Target, a DUF3291 domain-containing protein from Nocardiopsis: MSTLLRRRSSSDHSRPAQNRFRAERPSRAAGPVLVEYRVITGEPAHLKVLARALRERIEDHMGHLGEVHFRHEEDRIRWVHLWHDATDLRSFVERTHDDLLAYRRESGTFPTVERTLWWSTAGTETTLDEAAGRAVHLREHGPRPHAFTLASPVPA

Starting design, an 86-residue minibinder: SADEEEARRLLRRVASAQLDLGGLDPGQRRALERMRANPKATARDKARILYEEVLGREPSELAVDATVFLIREFGVRAVLQAMRAR

Predicted starting complex, target first:
């Protein structure tokens, strides 16, 4: 059963990344999960510090179901995470505000954060290309079931 | 500092905001009208308009920066509603 969630179940730090993202616990996530595509743009050195802080903070956060993708380019980080619902994600976002203030204190500005959300029953199979396409859809059409925001959430 | 506490409070209110079905108060309406009247307004211009019309005061530089960040992530409407003092 669980092996069918596939494709792969592995650690993100080792990219081979394989599926280090192991399958979510099926009994907990029987319905759809909330997929979050987050893109953070900023100064490389400060962005590295911010990324480390966010990954540490999310590790044991209630309702965080897993990390599907993480790509750290020099001035940009893209990641795809799975959440039980928007309430848990909001709670995490609130916990990160001190990290954003520290970033601004050290660099002189806030990073740019873009967040795109959607519900999926196949969230572990989300690709970065699919996520980018949904972000484009959100920018072009505004919040829709296909892609929405925390400010205009769509129910599962 | 006091400026950081204000910015933190605004960040929290916008992140936790949900769609409010109520109407706009006069300051919120004036803010939207000023933005429509200046379609070339930058995000910084919009942040100042929001503070002036909705909160009735001038923002610190940190408040402008935080408001610009929030406008980019959540949109003007979400920020406008979160600033509402009620």
């Amino acid at each position: 059963m669980s092996t069918l969630l596939r494709r792969r179940s592995s650690s993100d730090h080792s990219r081979p990344a394989q599926n280090r993202f192991r399958a979510e616990r099926p009994s907990r996530a029987a319905g759809p999960v909330l997929v979050e595509y987050r893109v953070i743009t900023g100064e490389p050195a400060h962005l590295k510090v911010l990324a480390r802080a966010l990954r540490e903070r999310i590790e044991d956060h209630m309702g965080h179901l897993g990390e599907v993708h993480f790509r750290h380019e020099e001035d940009r980080i893209r990641w795809v995470h799975l959440w039980h619902d928007a309430t848990d994600l909001r709670s995490f976002v609130e916990r990160t505000h001190d990290d954003l203030l520290a970033y601004r204190r050290e660099s002189g500005t806030f990073p740019t954060v873009e967040r795109t959300l959607w519900w999926s029953t196949a969230g572990t199979e989300t690709t970065l290309d699919e996520a980018a396409g949904r972000a484009v859809h959100l920018r072009e059409h505004g919040p829709r079931p296909h892609a929405f925001t925390l400010a205009s959430p769509v129910p599962a | 500092s006091a400026d950081e506490e204000e910015a933190r409070r605004l960040l929290r209110r916008v992140a936790s905001a949900q769609l409010d079905l109520g109407g706009l108060d006069p300051g919120q309406r004036r803010a939207l009208e000023r933005m429509r009247a200046n379609p070339k307004a930058t995000a910084r211009d919009k942040a100042r308009i929001l503070y002036e019309e909705v909160l009735g005061r001038e923002p610190s530089e940190l408040a402008v920066d935080a408001t610009v960040f929030l406008i980019r992530e959540f949109g003007v409407r979400a920020v406008l509603q979160a600033m509402r003092a009620r």

The site combines a helical stretch of the target from R90 to R105, a loop and strand from G108 to R115, and a loop around L150 and A151. Binder helix 1 lies along the helical stretch, while helix 4 faces mainly R104 and F110 to R115. Every residue numbered 90 or higher here is the target's, and the lower numbers are the binder's. All structures and outcomes are computed by a model, and none is measured in the lab.

Candidate 1 combines K40->G, in a binder loop, with D45->E, in helix 3. Neither original residue keeps a contact with the target. The pair is predicted to be deleterious, and the starting sequence remains the working design. The new residues also stay off the target, so the contacts offer no explanation.

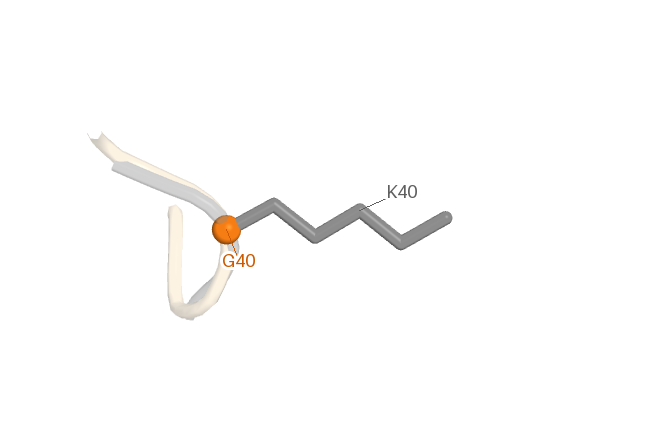
K40->G with the old binder overlaid on the new pose, old side chain gray and new residue orange; target residues, blue in close-ups, are too distant to appear. The close-ups each come from a single predicted structure, whose polar contacts are dashed; the text follows the consensus of the predictions, so the two can differ.

Candidate 2 makes two replacements in helix 4, D65->L and E73->A. D65 forms a salt bridge with target R104 and rests against F110, while E73 pairs with R115 and touches V113. Predicted binding is greatly reduced. The model cannot place the binder with confidence, so there are no new contacts to read. Removing the acidic partners of two arginines is a plausible cause, though the replacements cannot be judged separately.

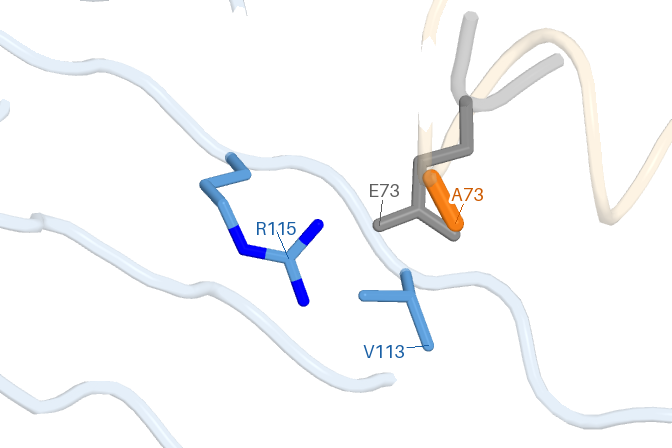
E73->A, shown with target V113 and R115.

Candidate 3 is R8->K in helix 1, where the arginine pairs with target D98 and lies against L101. Predicted affinity falls. Lysine keeps both contacts, so the difference is a subtle one. Arginine's broad guanidinium group may offer the carboxylate better hydrogen-bond geometry than a single amine does.

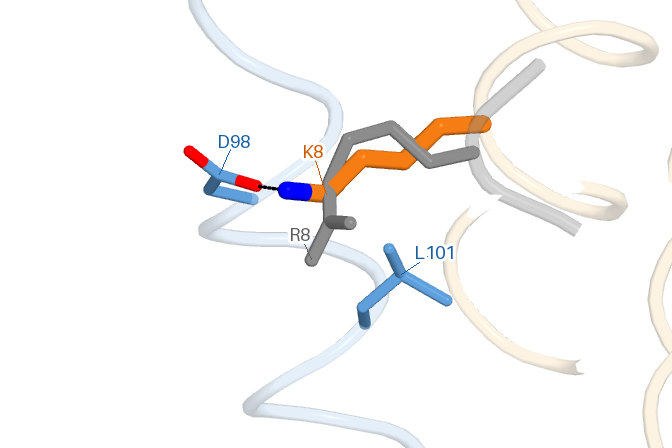
R8->K beside target D98 and L101.

Candidate 4 repeats R8->K, at the position facing D98 and L101, and adds A66->V in helix 4, where alanine sits against target F110. The modelled interface deteriorates sharply. V66 still meets F110 and K8 still meets L101, but the D98 salt bridge is gone. Since lysine alone costs less, the branched valine probably adds to the damage, perhaps by crowding a close fit against the aromatic ring.

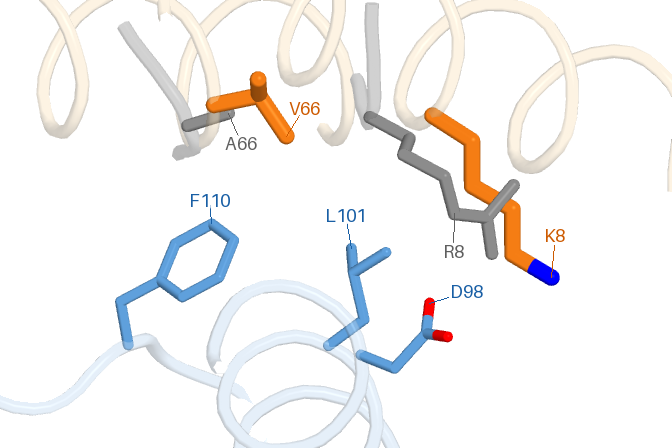
R8->K and A66->V with target D98, L101 and F110.

Candidate 5 is A17->V, in a binder loop where alanine only grazes target R90 and L150. The replacement is predicted to be beneficial and enters the working design. Valine brushes the same residues and also A151, while neighboring Q18 gains contacts with R90 and P153. Its own contacts are so light that it may act by steadying the loop.

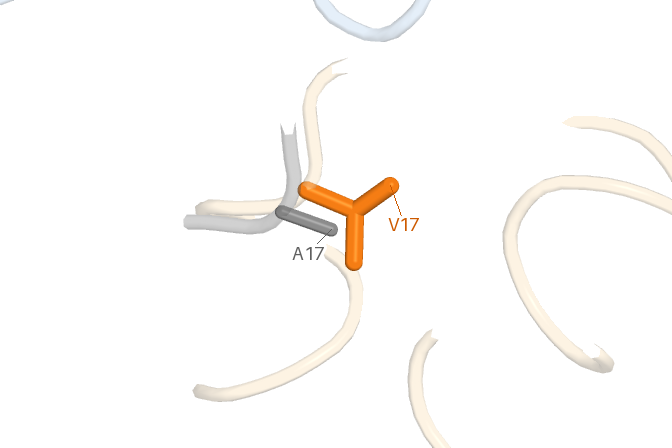
A17->V, with no target residue near enough to be drawn.

Candidate 6 is L11->H in helix 1, where leucine lies against target H97 and L101. By the model, this candidate is much less likely to bind than the working design. Histidine hydrogen-bonds to H97 and touches E94 but leaves L101. The Q18 contacts disappear, as does a backbone hydrogen bond between binder L19 and target A151. A polar ring seems a poor substitute for a nonpolar side chain here, even with a new hydrogen bond.

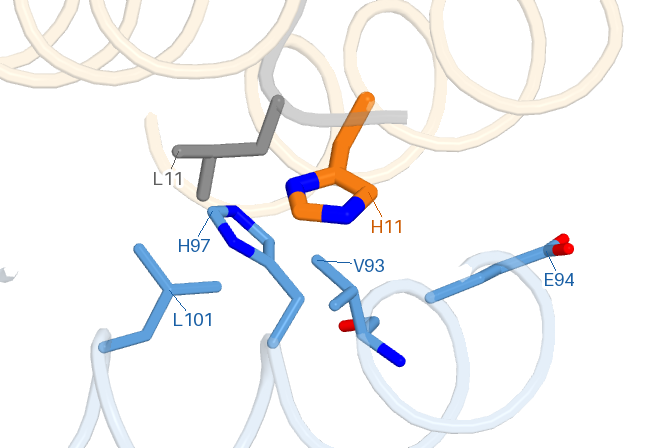
L11->H among target V93, E94, H97 and L101.

Candidate 7 is G75->I, in the loop after helix 4, where glycine has no lasting contact with the target. Predicted affinity falls steeply. Isoleucine finds no lasting contact either. Nearby, binder R72 gains a hydrogen bond to T112 and F74 reaches A151, while Q18 loses its contacts. The effect is probably indirect, since glycine allows backbone turns that a branched residue resists.

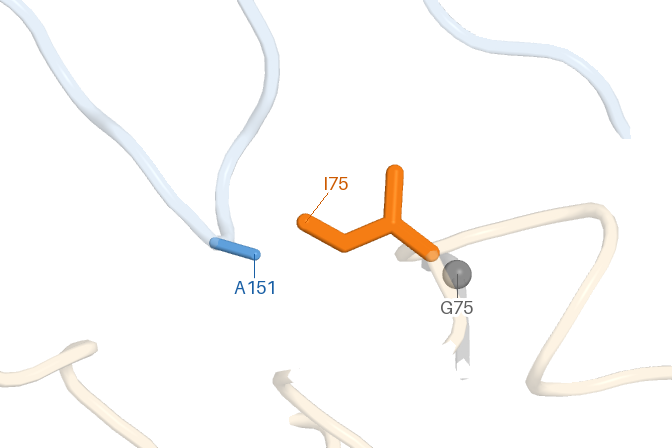
G75->I near target A151.

Candidate 8 pairs R12->T in helix 1 with D65->E in helix 4. R12 leans on target E94, and D65 engages R104 and F110. The pair is predicted to be strongly deleterious. E65 preserves both of the aspartate's contacts, whereas T12 only skims E94 and H97, and target R90 loses its contacts with binder A15 and Q18. Either the loss of a long, positive side chain beside E94 or the extra length at position 65 could be responsible.

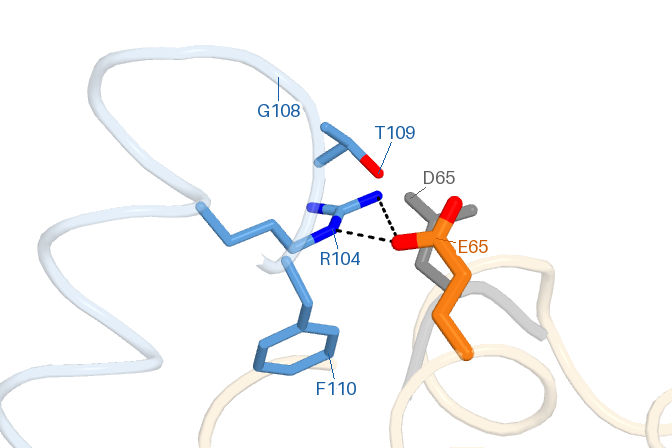
D65->E with target R104, G108, T109 and F110.

Candidate 9 is E73->Y, at the glutamate that touches target V113 and pairs with R115. The modelled interface deteriorates severely, and no reliable placement of the binder emerges. This single replacement shows that position 73 is sensitive by itself, probably because tyrosine removes the charge that complements R115 and adds a bulky ring.

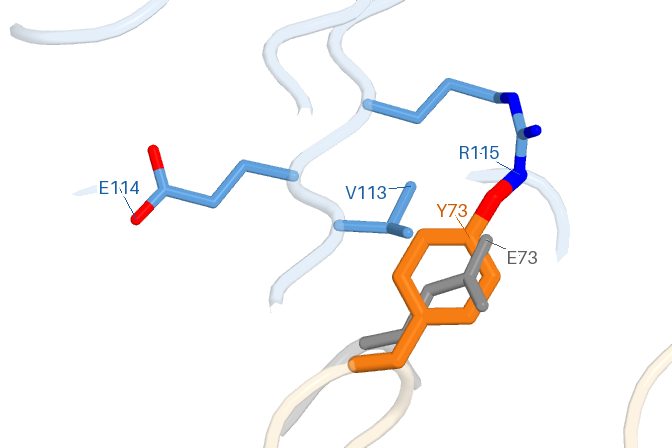
E73->Y beside target V113, E114 and R115.

Candidate 10 is F69->V in helix 4, where the ring nestles among target L100, F110, P111 and V113. Predicted binding is reduced. Valine reaches only F110, and new contacts from binder E73 to V93, L150 and A151 do not make up the difference. This hydrophobic patch appears to need a large side chain to span it.

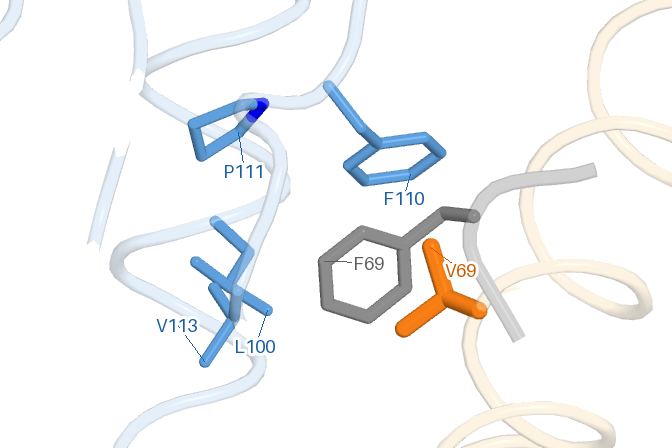
F69->V among target L100, F110, P111 and V113.

Candidate 11 is A7->S in helix 1, where alanine makes only glancing contact with target L101. Predicted affinity falls a long way. Serine hydrogen-bonds to H97 and the binder shifts, with L11 leaving L101 and meeting E94, and Q18 losing its contacts. The added hydroxyl may draw the helix into a less favorable position.

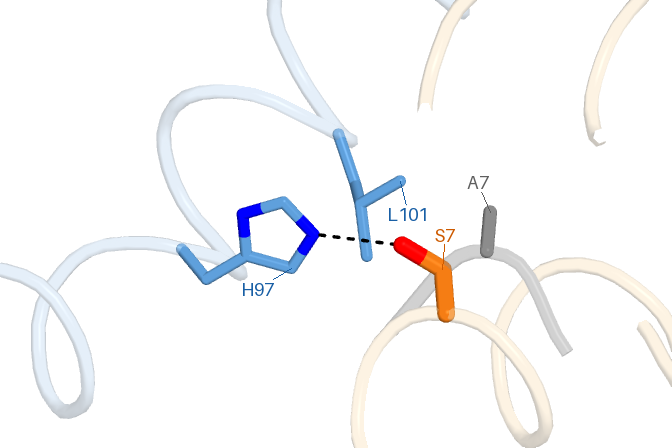
A7->S with target H97 and L101.

Candidate 12 combines A15->L in helix 1 with A78->V in helix 5. A15 makes a backbone hydrogen bond to target R90, and A78 is just within reach of A151. Predicted binding is improved, and both replacements join V17 in the working design. L15 keeps the hydrogen bond and spreads across R90, V93, E94 and H97, while V78 and F74 settle against A151. The added nonpolar packing probably explains the gain, though neither replacement is tested alone. The Q18 contacts and the contact between L11 and L101 are lost here too, so they appear to be dispensable.

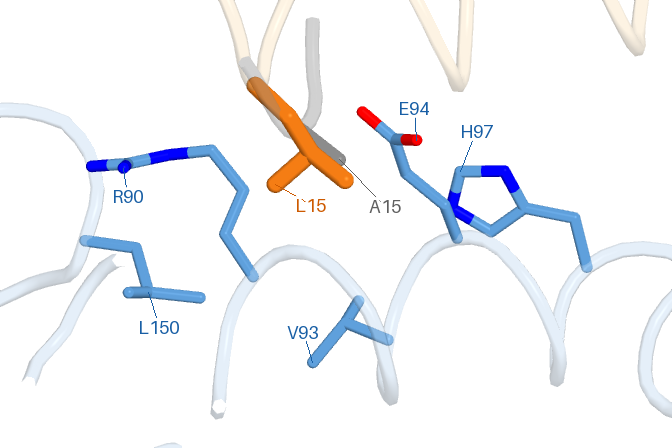
A15->L with target R90, V93, E94, H97 and L150.

Candidate 13 reverses two charges in helix 1 with E4->R and R12->E. E4 forms a salt bridge with target R105, and R12 lies against E94. The result is far less likely to bind, by the model. R4 now sits near positive R105 and E12 near negative E94, and binder R8 loses touch with L101. Repulsion at one or both positions is the likely cause, even though the binder's net charge is unchanged.

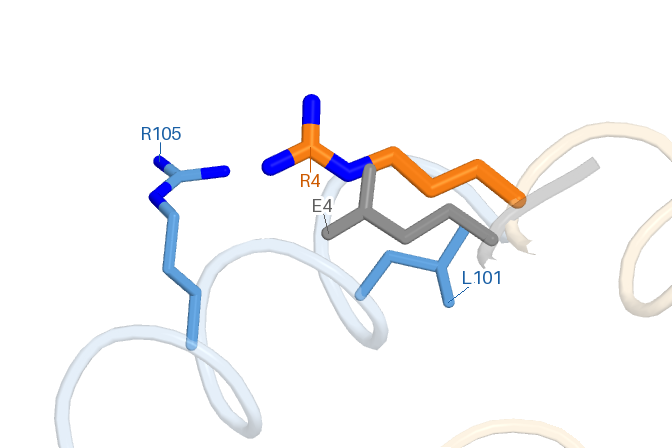
E4->R beside target L101 and R105.

Candidate 14 carries F69->A and V78->D. In the working design, F69 contacts target L100, F110 and V113, and V78 contacts A151. Predicted binding is sharply reduced. A69 retains only F110, as valine did at this position, and D78 stays against A151. An underfilled hydrophobic patch and a charge beside a nonpolar residue may both contribute.

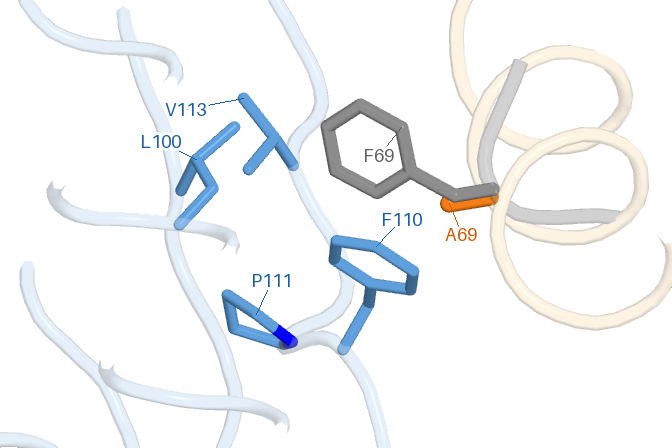
F69->A among target L100, F110, P111 and V113.

Candidate 15 is L11->R, at a leucine that now rests against target H97 alone. The replacement is predicted to be highly deleterious. Arginine keeps that contact and adds a hydrogen bond to H97, but brings its positive charge close to target R115. Repulsion may play a part, and the similar outcome with histidine suggests a broader preference for a nonpolar residue here.

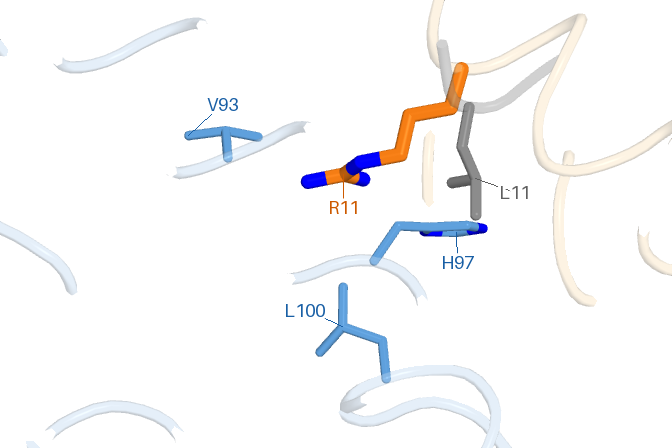
L11->R with target V93, H97 and L100.

Candidate 16 combines R12->S with E73->F. R12 touches target E94, and E73 holds the salt bridge to R115. The modelled interface deteriorates greatly, leaving the binder's position too uncertain to assign contacts. The two effects cannot be separated, but every candidate that replaces E73 ends this way, which points toward the lost pairing with R115.

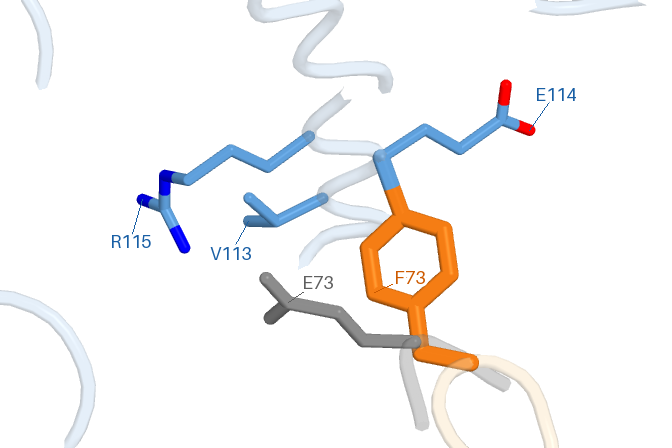
E73->F beside target V113, E114 and R115.

The best design overall is candidate 12, which carries A15->L, A17->V and A78->V. Its interface is modelled with confidence, and its predicted binding is greatly improved over the start.

Final sequence: SADEEEARRLLRRVLSVQLDLGGLDPGQRRALERMRANPKATARDKARILYEEVLGREPSELAVDATVFLIREFGVRVVLQAMRAR

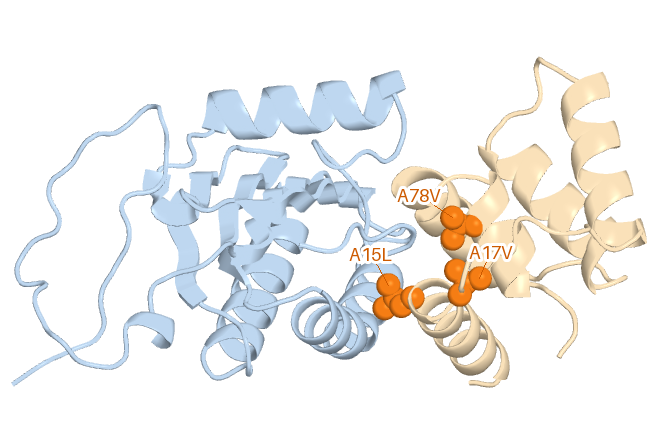
The whole final complex, with the target pale blue, the binder pale orange and the side chains from A15->L, A17->V and A78->V as orange spheres.

For this target, the predictions favor a nonpolar center bordered by matched charges. On binder helix 4, that means a large hydrophobic residue such as F69 over target L100, F110 and V113, probably a small residue at 66 against F110, and acidic partners for the two arginines, E73 for R115 and D65 for R104. The evidence is firmer for E73, because D65 is never replaced alone. L62 and F74 add packing but are untested.

On helix 1, the predictions favor arginine over lysine at 8 opposite target D98, leucine at 11 against H97, and alanine over serine at 7. Paired replacements also support keeping E4 opposite R105 and R12 beside E94. The predicted gains come from somewhat larger nonpolar residues in place of alanines near R90 and A151, namely valine at 17, and leucine at 15 together with valine at 78. The predictions argue against bringing like charges together, shrinking F69, replacing E73 with an uncharged residue, putting a bulky branched residue in place of G75, and trading a nonpolar side chain at 7 or 11 for a hydrogen bond to H97.